Interviewer: How does an antibody hold a surface that mixes greasy side chains, scattered charges and loops offering little but backbone? That is the problem posed by the Fe-S cluster assembly iron-binding protein IscA from Desulfovibrionales.

The target is: MLKITNEAKEVLDQHFEGKDKEPIRIYIASACSGSRLALGLDAAKEGDETITLEGYDFVLDKDLLDQAKPMEINLTPMGIEVSSSLVFEAPSDGGSCCGSCGSCG

The starting antibody Fv is: VH: QITLKESGPTLVKPTQTLTLTCTFSGFSDGLFITRDSWIRQPPGKALEWLASIWNDDIKDYNPSLKSRLTVTKDTSKNQVVLTMTNMDPVDTATYYCARIGIPDRNYWGQGTLVTVSS VL: DIQMTQSPSSLSTSVGDRVTITCRASQDVSNNVAWYQQKPGKAPKLLIYDGSSLKSGVASRFSGSGSGTDFTFTISSLQPEDVATYFCQQDWYGLWTFGQGTKLEIK

This is the structural model for those sequences.
């Protein structure tokens, strides 16, 4: 359902060293150039699912969990990344993303 | 303590290229950050988004200004750099950098006024 | 390009009064609207995100509502420290556009 690599867990442990842990939200960061899953510090909201993993509470919308599972939190040279089988489609009917495309009409 | 600082020239002549640098300090990592952005505000006018650079180095530009803008990142210096070509007096504005995570956790610099005049 | 049309452009009212500011998006932006407060010489300060969510540490007298194209920002009881310019901002797929602002004053 949700996994975290040892390298990513170490980064979380360093971040929260000497602090009270806060819930970590998994959410969609929407972008014209490519939407992606991201992490953020956020309190649980009504309708969220909470997954406790390696001593951390991960919160996310239930529909997102159903669509995106299984997920993995990992460390890359670019930072923490959340991978999933969820495929993000480019906005097909959103006119503003076509501003960089000369043939979009 | 998390801070963003814009630096660069405060006076630029028409047709010159503006280069602004945003320097980040107090960030232990990019754990809860998704992108860094540049926004400007002409005196007494609305804010205008210019460009963003995402953690995976993908870039988005304001379509009306895209031909004049380049944004790059130097992670070894904790810096993001904006280049804007062919400056004109209408480009006189306060330029802000921002670091964006979840909407409740974005950080803005104090801004730097750039004046474009002969 | 998504335009945000904000109304009114200025407003003068009394301490304790209810303040209402509106924004209209030129196309459907779902709930992807934020509201900012800006005081002279300062960077904008986020108050409301995702249309109606209150940023941590922001006073409960501030609220937002709406989705789609029509959005409303409300101060339930105006305080002296609320004198500022207020902006709406849409964030459709990371492409930000801002309303022109509403200058709020106390008469």
């Amino acid at each position: 359902m949700l996994k975290i690599t040892n390298e990513a867990k170490e980064v979380l442990d360093q971040h929260f060293e000497g602090k009270d842990k806060e819930p970590i939200r998994i959410y969609i960061a929407s972008a014209c150039s490519g939407s992606r899953l991201a992490l953020g510090l956020d309190a649980a909201k009504e309708g969220d699912e909470t997954i406790t993993l390696e001593g951390y509470d991960f919160v996310l919308d239930k529909d997102l969990l159903d669509q995106a599972k299984p997920m993995e939190i990992n460390l890359t040279p670019m930072g923490i990344e959340v991978s999933s089988s969820l495929v993000f489609e480019a906005p097909s009917d959103g006119g503003s993303c076509c501003g960089s495309c000369g043939s979009c009409g | 303590q998390i801070t963003l600082k814009e630096s660069g020239p405060t006076l630029v002549k028409p047709t010159q290229t503006l280069t602004l640098t945003c320097t980040f300090s107090g960030f232990s990592d990019g754990l809860f950050i998704t992108r860094d952005s540049w926004i400007r505000q002409p005196p007494g006018k609305a804010l205008e988004w210019l460009a963003s650079i995402w953690n995976d180095d993908i870039k988005d530009y304001n379509p009306s200004l895209k031909s004049r803008l380049t944004v790059t990142k130097d992670t070894s210096k904790n810096q993001v750099v904006l280049t804007m070509t062919n400056m004109d007096p209408v480009d006189t504005a306060t330029y802000y950098c921002a670091r964006i995570g979840i909407p409740d956790r974005n950080y803005w610099g104090q801004g730097t006024l750039v004046t474009v005049s002969s | 390009d998504i335009q945000m049309t904000q109304s009114p452009s200025s407003l003068s009212t009394s301490v304790g009064d209810r303040v209402t500011i509106t924004c209209r998006a030129s196309q459907d932006v779902s709930n992807n609207v934020a509201w900012y407060q800006q005081k002279p010489g300062k960077a904008p300060k986020l108050l409301i995100y995702d249309g109606s969510s209150l940023k941590s540490g922001v006073a409960s007298r501030f609220s937002g509502s709406g989705s789609g194209t029509d959005f409303t920002f409300t101060i339930s009881s105006l305080q002296p420290e609320d004198v500022a310019t207020y902006f709406c901002q849409q964030d459709w797929y990371g492409l930000w556009t801002f309303g022109q602002g509403t200058k709020l004053e106390i008469k």

Designer: Every structure and outcome here is computed rather than measured. HC and LC are the binder's heavy and light chains, each numbered sequentially rather than by an antibody scheme.

Interviewer: LC Tyr93, in CDR-L3, rests against target Ser30, Ala31, Cys32 and Pro91, with a backbone hydrogen bond to Cys32. How do you rate Tyr93 to Gly?

Designer: Very harmful, by prediction. No reliable pose emerges, perhaps because glycine removes the ring and loosens the loop. The start remains the working design.

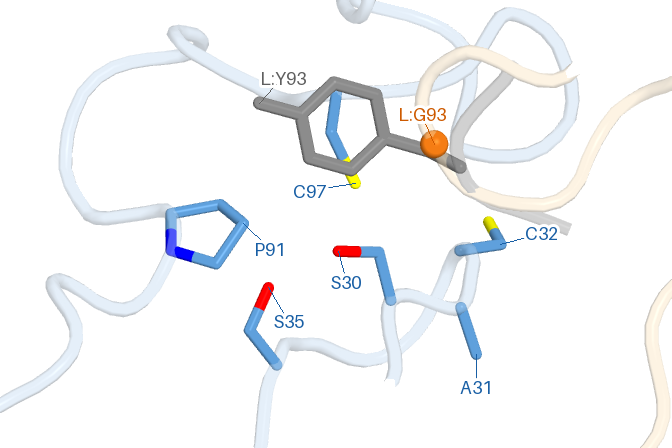
LC Tyr93 to Gly, old side chain gray and new orange, with target residues in blue, including Ser30, Ala31, Cys32 and Pro91. Each close-up shows one of several predicted models, with close polar atoms joined by dashes; a bond that most other predictions lack is treated as absent in the text.

Interviewer: HC Ser28, in CDR-H1, grazes target His15. How would Ser28 to Asp fare?

Designer: Better, the prediction says, so it joins the working design. Aspartate also only grazes His15, so the contacts don't explain the gain.

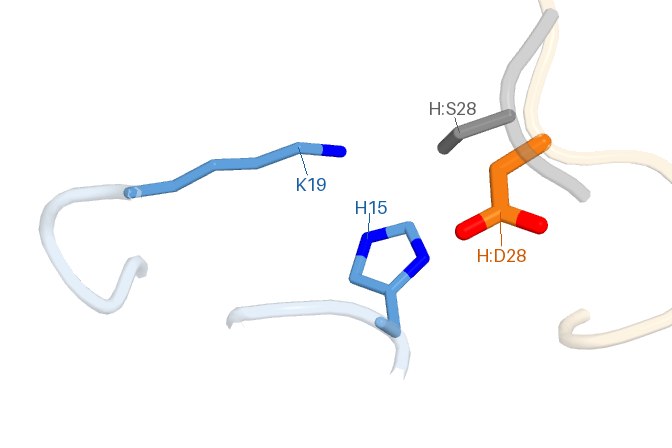
HC Ser28 to Asp near target His15 and Lys19, with the old binder laid onto the new pose.

Interviewer: That aspartate skims target His15, and LC Gly94 skims target Ser30. What do HC Asp28 to Lys and LC Gly94 to Asp do together?

Designer: They severely impair predicted binding and leave no dependable pose. Either the charge reversal or the loss of a flexible glycine could be responsible.

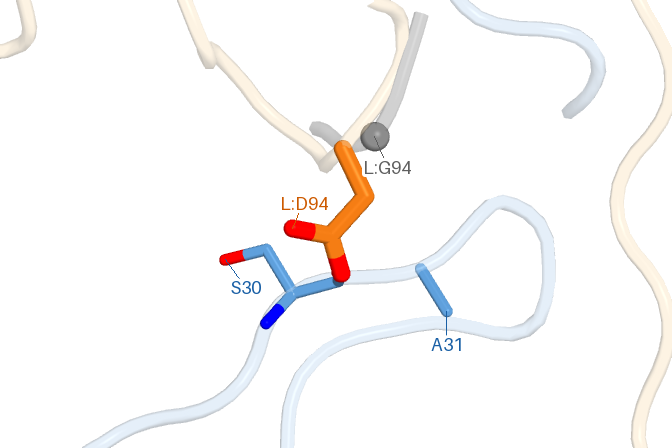
LC Gly94 to Asp, with target Ser30 and Ala31.

Interviewer: With HC Asp28 in place, would LC Tyr93 to Gly, taking the ring away from target Ser30 through Cys32 and Pro91, tighten or loosen the grip?

Designer: Loosen it, in the model. The backbone bond to Cys32 survives, but the ring's packing goes and LC Trp92 leaves Pro91, suggesting that the side chain itself matters.

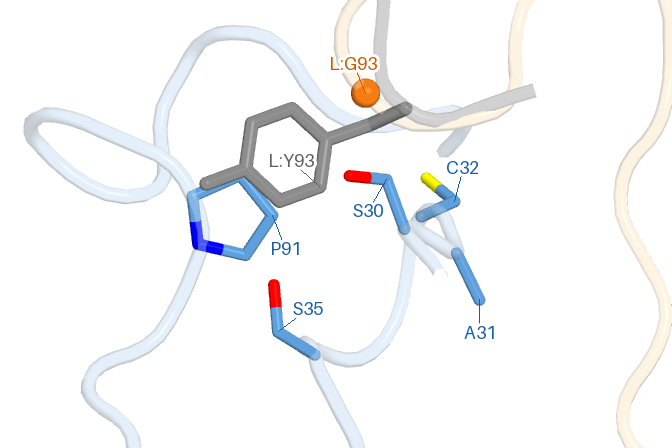
LC Tyr93 to Gly, with target Ser30, Ala31, Cys32 and Pro91.

Interviewer: HC Ile33 lies against Ala38 on a target strand. Does the Ile33 to His variant bind less well?

Designer: No, it is predicted to bind better, and it is carried forward. Histidine keeps the Ala38 contact and hydrogen-bonds to the backbone of target Leu39 through both its own backbone and its side chain. HC Asp28 also gains a salt bridge to target Lys19. A polar ring probably satisfies strand backbone groups that isoleucine's side chain cannot.

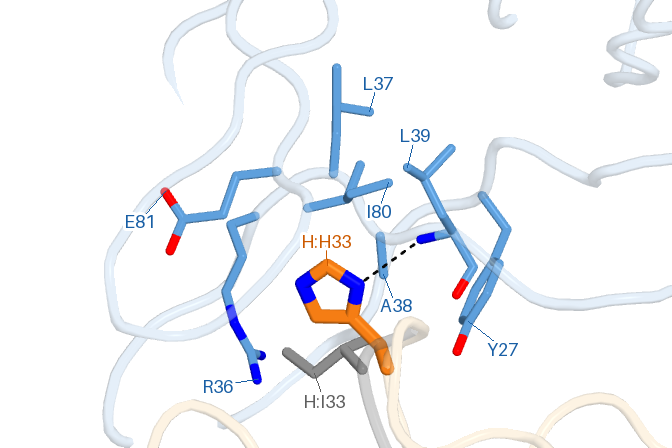
HC Ile33 to His, with target Ala38, Leu39 and Ile80.

Interviewer: HC Trp54, in CDR-H2, covers target Ala29 and Arg36, while LC Tyr93 meets target Ala31, Cys32 and Pro91. If I introduce Trp54 to Asp and Tyr93 to Gly, does binding go down?

Designer: Yes, predicted binding drops. The pose shifts, both new residues make only glancing contact, and the HC Asp28 salt bridge disappears. This round alone cannot divide the blame.

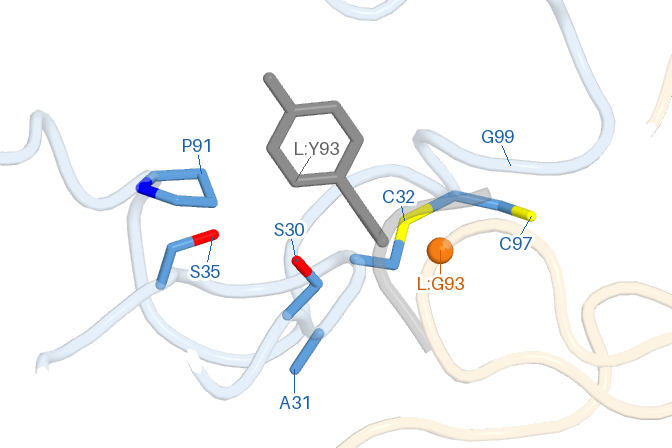
LC Tyr93 to Gly, with target Ala31, Cys32, Pro91 and Cys97.

Interviewer: Then rate HC Trp54 to Asp alone, removing the ring from target Ala29 and Arg36.

Designer: Neutral, by prediction, so tryptophan stays. Aspartate hardly reaches Arg36, and HC His33 trades its side-chain bond to target Leu39 for one to target Tyr27. That points to the glycine as the previous round's likelier problem.

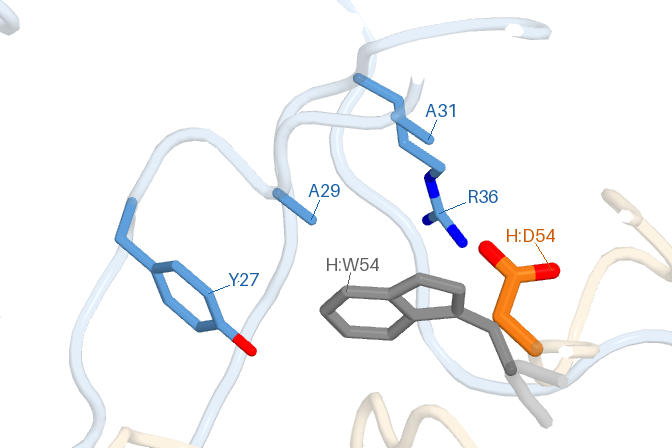
HC Trp54 to Asp, with target Tyr27, Ala29, Ala31 and Arg36.

Interviewer: HC Ile58 touches target Ser33 and Arg36, and the backbone of HC Lys59 hydrogen-bonds to Ser33. How would Ile58 to Phe with Lys59 to Gln fare?

Designer: Far worse than the working design, as modelled. Phenylalanine keeps Ser33 but loses Arg36, the backbone bond goes, and CDR-H1 contacts suffer too. The pair may unseat CDR-H2.

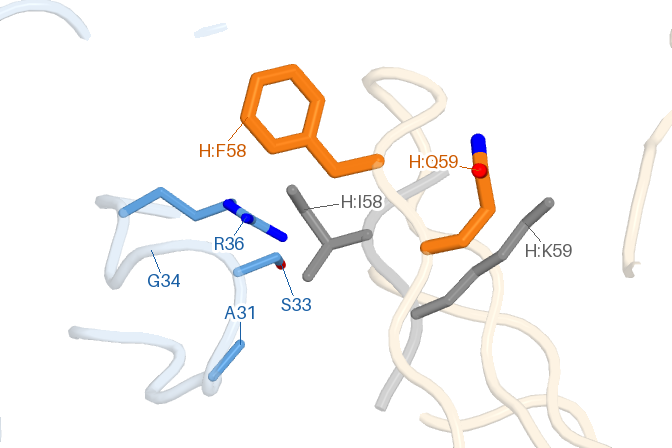
HC Ile58 to Phe and Lys59 to Gln, with target Ser33, Gly34 and Arg36.

Interviewer: In the present working design, LC Tyr93 still meets target Ala31, Cys32 and Pro91. What does Tyr93 to Gly do by itself here?

Designer: It impairs predicted binding. Glycine retains the backbone bond to Cys32, and HC Asp60 gains contact with Ala31 and Cys32, but CDR-H2 gives up packing and hydrogen bonds at target Ser33. The rearrangement apparently cannot replace the ring.

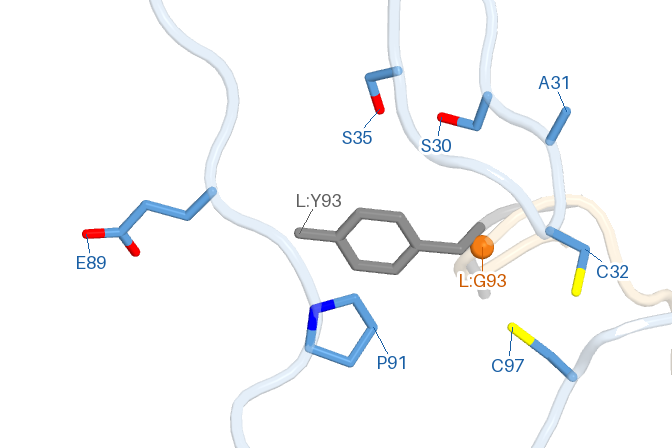
LC Tyr93 to Gly, with target Ala31, Cys32, Glu89 and Pro91.

Interviewer: HC Leu31 nestles among target Val11, Leu12, His15 and Ile80, and HC Asp60 hydrogen-bonds to target Ser33. Would Leu31 to Phe with Asp60 to Leu tighten or loosen the grip?

Designer: Loosen it greatly, in the prediction, with no trustworthy pose. Leucine cannot make aspartate's side-chain hydrogen bonds, and phenylalanine may crowd the target helix, but neither effect is isolated.

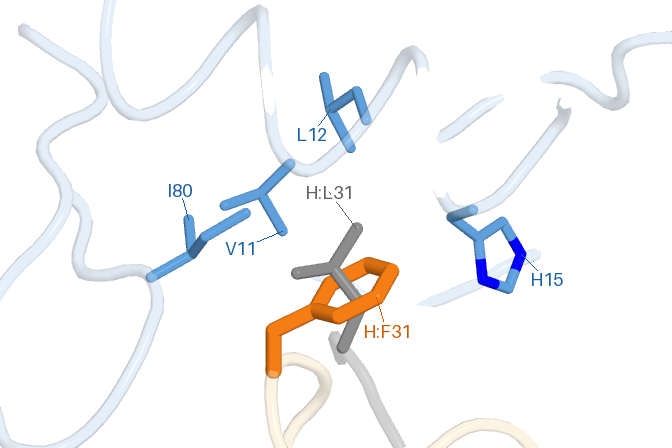
HC Leu31 to Phe, with target Val11, Leu12, His15 and Ile80.

Interviewer: HC Asp56 forms a salt bridge with target Arg36 and touches target Met78. LC Leu95 contacts target Cys32, Ser96 and Cys97. Does a variant with Asp56 to Tyr and Leu95 to Phe bind less well?

Designer: Yes, much less well, as computed. Tyrosine lies against Arg36 and Met78 without the charge pairing, and phenylalanine merely brushes Cys97. Either loss could be costly.

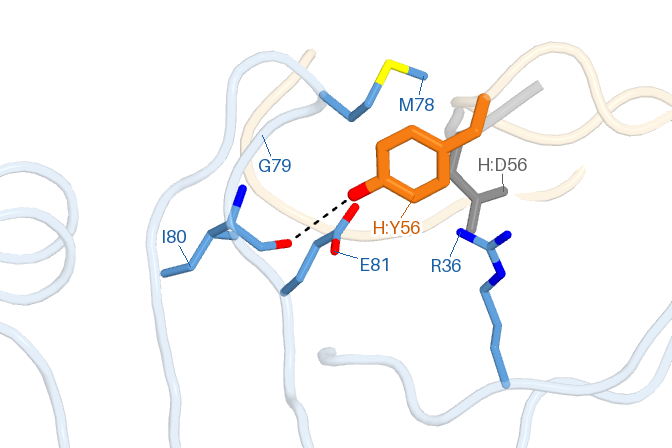
HC Asp56 to Tyr, with target Arg36, Met78 and Ile80.

Interviewer: HC Ile58 sits against target Ser33 and Arg36, and LC Trp92 against target Pro91, Ser96 and Cys97. If I introduce Ile58 to Met and Trp92 to Met, does binding go down?

Designer: Yes, it is predicted to drop sharply. HC Met58 keeps only Ser33, and LC Met92 finds no lasting contact. Flexible chains may be poor replacements for these stiffer shapes, though their separate effects are unknown.

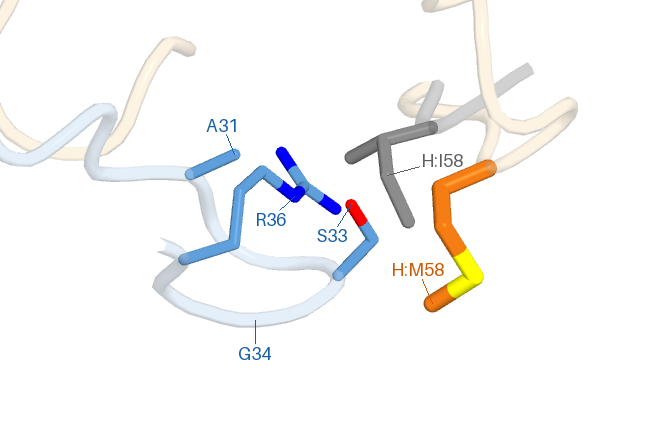
HC Ile58 to Met, with target Ser33, Gly34 and Arg36.

Interviewer: LC Gly51, in CDR-L2, has no stable contact with the target. How do you rate Gly51 to Ala?

Designer: Neutral in the model, and it isn't kept. Alanine makes no stable contact either, which probably explains it, although LC Trp92 slips off target Ser96.

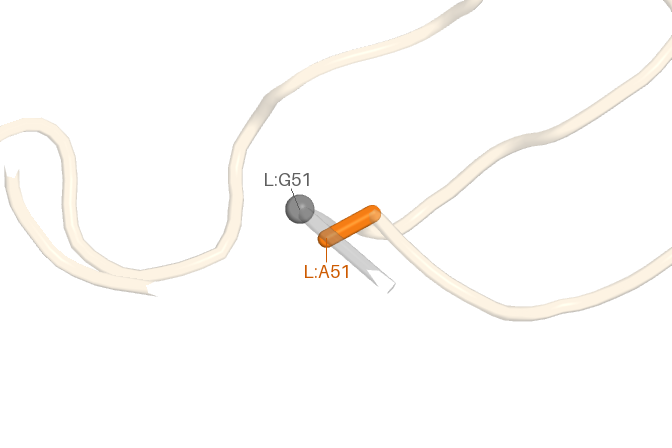
LC Gly51 to Ala, with no target residue close enough to draw.

Interviewer: HC Lys59 and Asp60 both hydrogen-bond to target Ser33. How would Lys59 to Gln with Asp60 to Tyr fare?

Designer: Far worse, by prediction, with no settled pose. A bulky ring may not fit where aspartate meets the loop, but glutamine could contribute too.

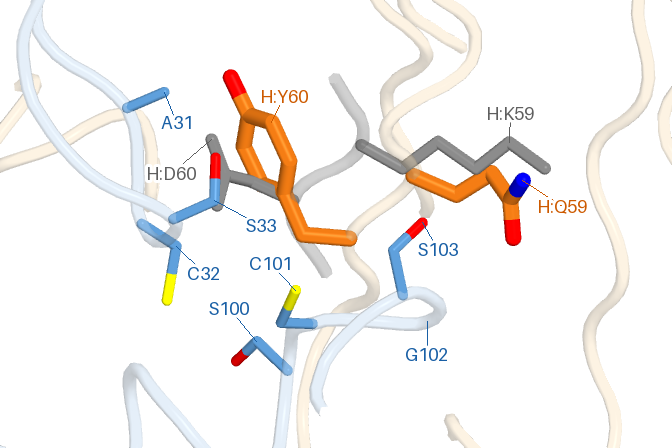
HC Lys59 to Gln and Asp60 to Tyr, with target Ala31, Cys32, Ser33 and Cys101.

Interviewer: HC Leu31 contacts target Val11, Leu12, His15 and Ile80, while HC Ile102, in CDR-H3, contacts target Tyr27 and Asp42. What do Leu31 to Pro and Ile102 to Leu do?

Designer: They enhance predicted binding, and both enter the working design. Proline keeps those contacts except Leu12, and leucine adds target Arg25 and Gly40. HC His33 gains a hydrogen bond to the backbone of target Ile80, as does HC Asp60 to that of target Cys32. Proline may stiffen CDR-H1 and leucine may fit the strands better, but neither can take sole credit.

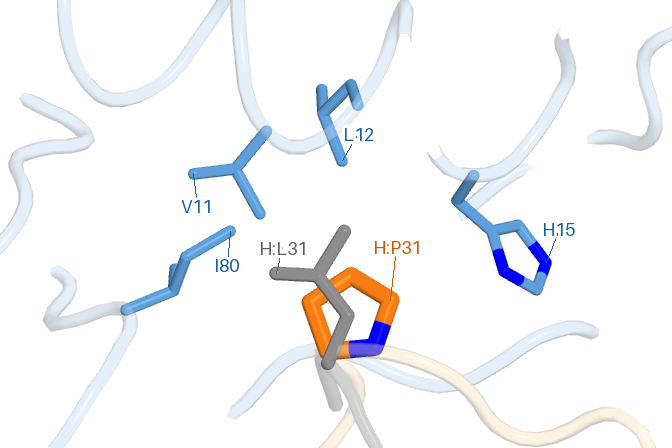
HC Leu31 to Pro, with target Val11, Leu12, His15 and Ile80.

Interviewer: LC Ser56 makes no consistent target contact. Would Ser56 to Lys tighten or loosen the grip?

Designer: Neither, the model suggests, so serine stays. Lysine also finds no steady partner.

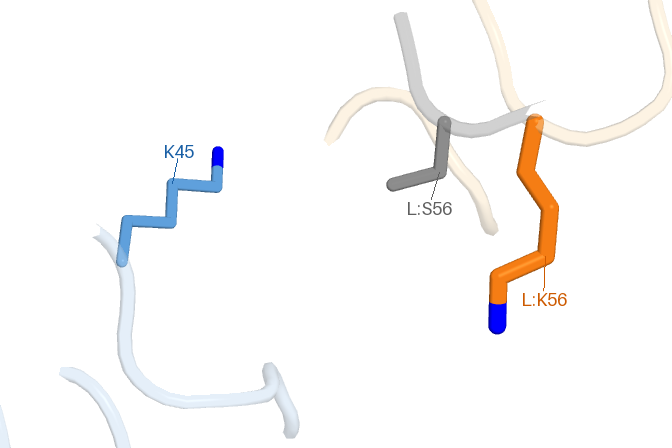
LC Ser56 to Lys, with target Lys45.

Interviewer: HC His33 touches target Ala38 and bonds to the target backbone at Leu39 and Ile80. Does the His33 to Arg variant bind less well?

Designer: Yes, far less well in the prediction, so histidine stays. Arginine preserves the Ala38 contact and the backbone pairing with Leu39, but loses the side-chain hydrogen bonds and lands beside target Arg36. Repulsion between the positive charges probably compounds that loss.

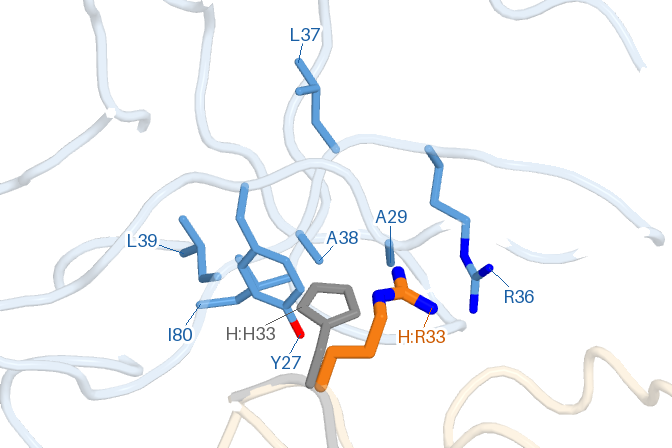
HC His33 to Arg, with target Arg36, Ala38, Leu39 and Ile80.

Interviewer: Which design comes out best overall?

Designer: The one with the HC substitutions Ser28 to Asp, Leu31 to Pro, Ile33 to His and Ile102 to Leu. It is predicted to bind far better than the start, with a confidently modelled interface.

Its sequence is: VH: QITLKESGPTLVKPTQTLTLTCTFSGFDDGPFHTRDSWIRQPPGKALEWLASIWNDDIKDYNPSLKSRLTVTKDTSKNQVVLTMTNMDPVDTATYYCARIGLPDRNYWGQGTLVTVSS VL: DIQMTQSPSSLSTSVGDRVTITCRASQDVSNNVAWYQQKPGKAPKLLIYDGSSLKSGVASRFSGSGSGTDFTFTISSLQPEDVATYFCQQDWYGLWTFGQGTKLEIK

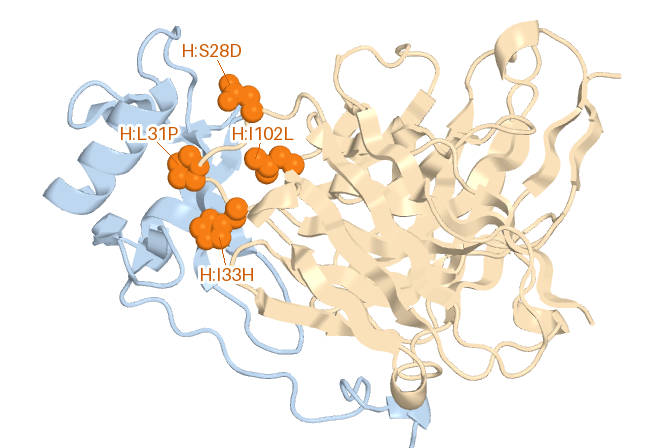
The whole final complex, target pale blue and binder pale orange, with side chains that differ from the start as orange spheres.

Interviewer: So what does this target want from a binder?

Designer: At the target's helix and strands, the predictions favor hydrophobic packing edged with polar partners. HC Phe32, never varied, lies among target Leu12, Phe16, Ile24, Leu39 and Leu41, with HC Pro31 and Leu102 favored as a pair. HC position 33 suits histidine, which bonds to the target's backbone, while aspartates at HC 28 and 56 answer target Lys19 and Arg36.

At the target's loops, they favor keeping the aromatic LC Tyr93 against target Cys32 and Pro91. The packing of LC Trp92, LC Leu95 and HC Ile58 also looks worth preserving, as do the polar contacts of HC Asp56, Lys59 and Asp60, though that evidence comes only from paired substitutions. HC Trp54 tolerates aspartate, and the CDR-L2 substitutions offer no gain. The clearest things to avoid are glycine at LC 93 and arginine at HC 33, beside the target's own Arg36.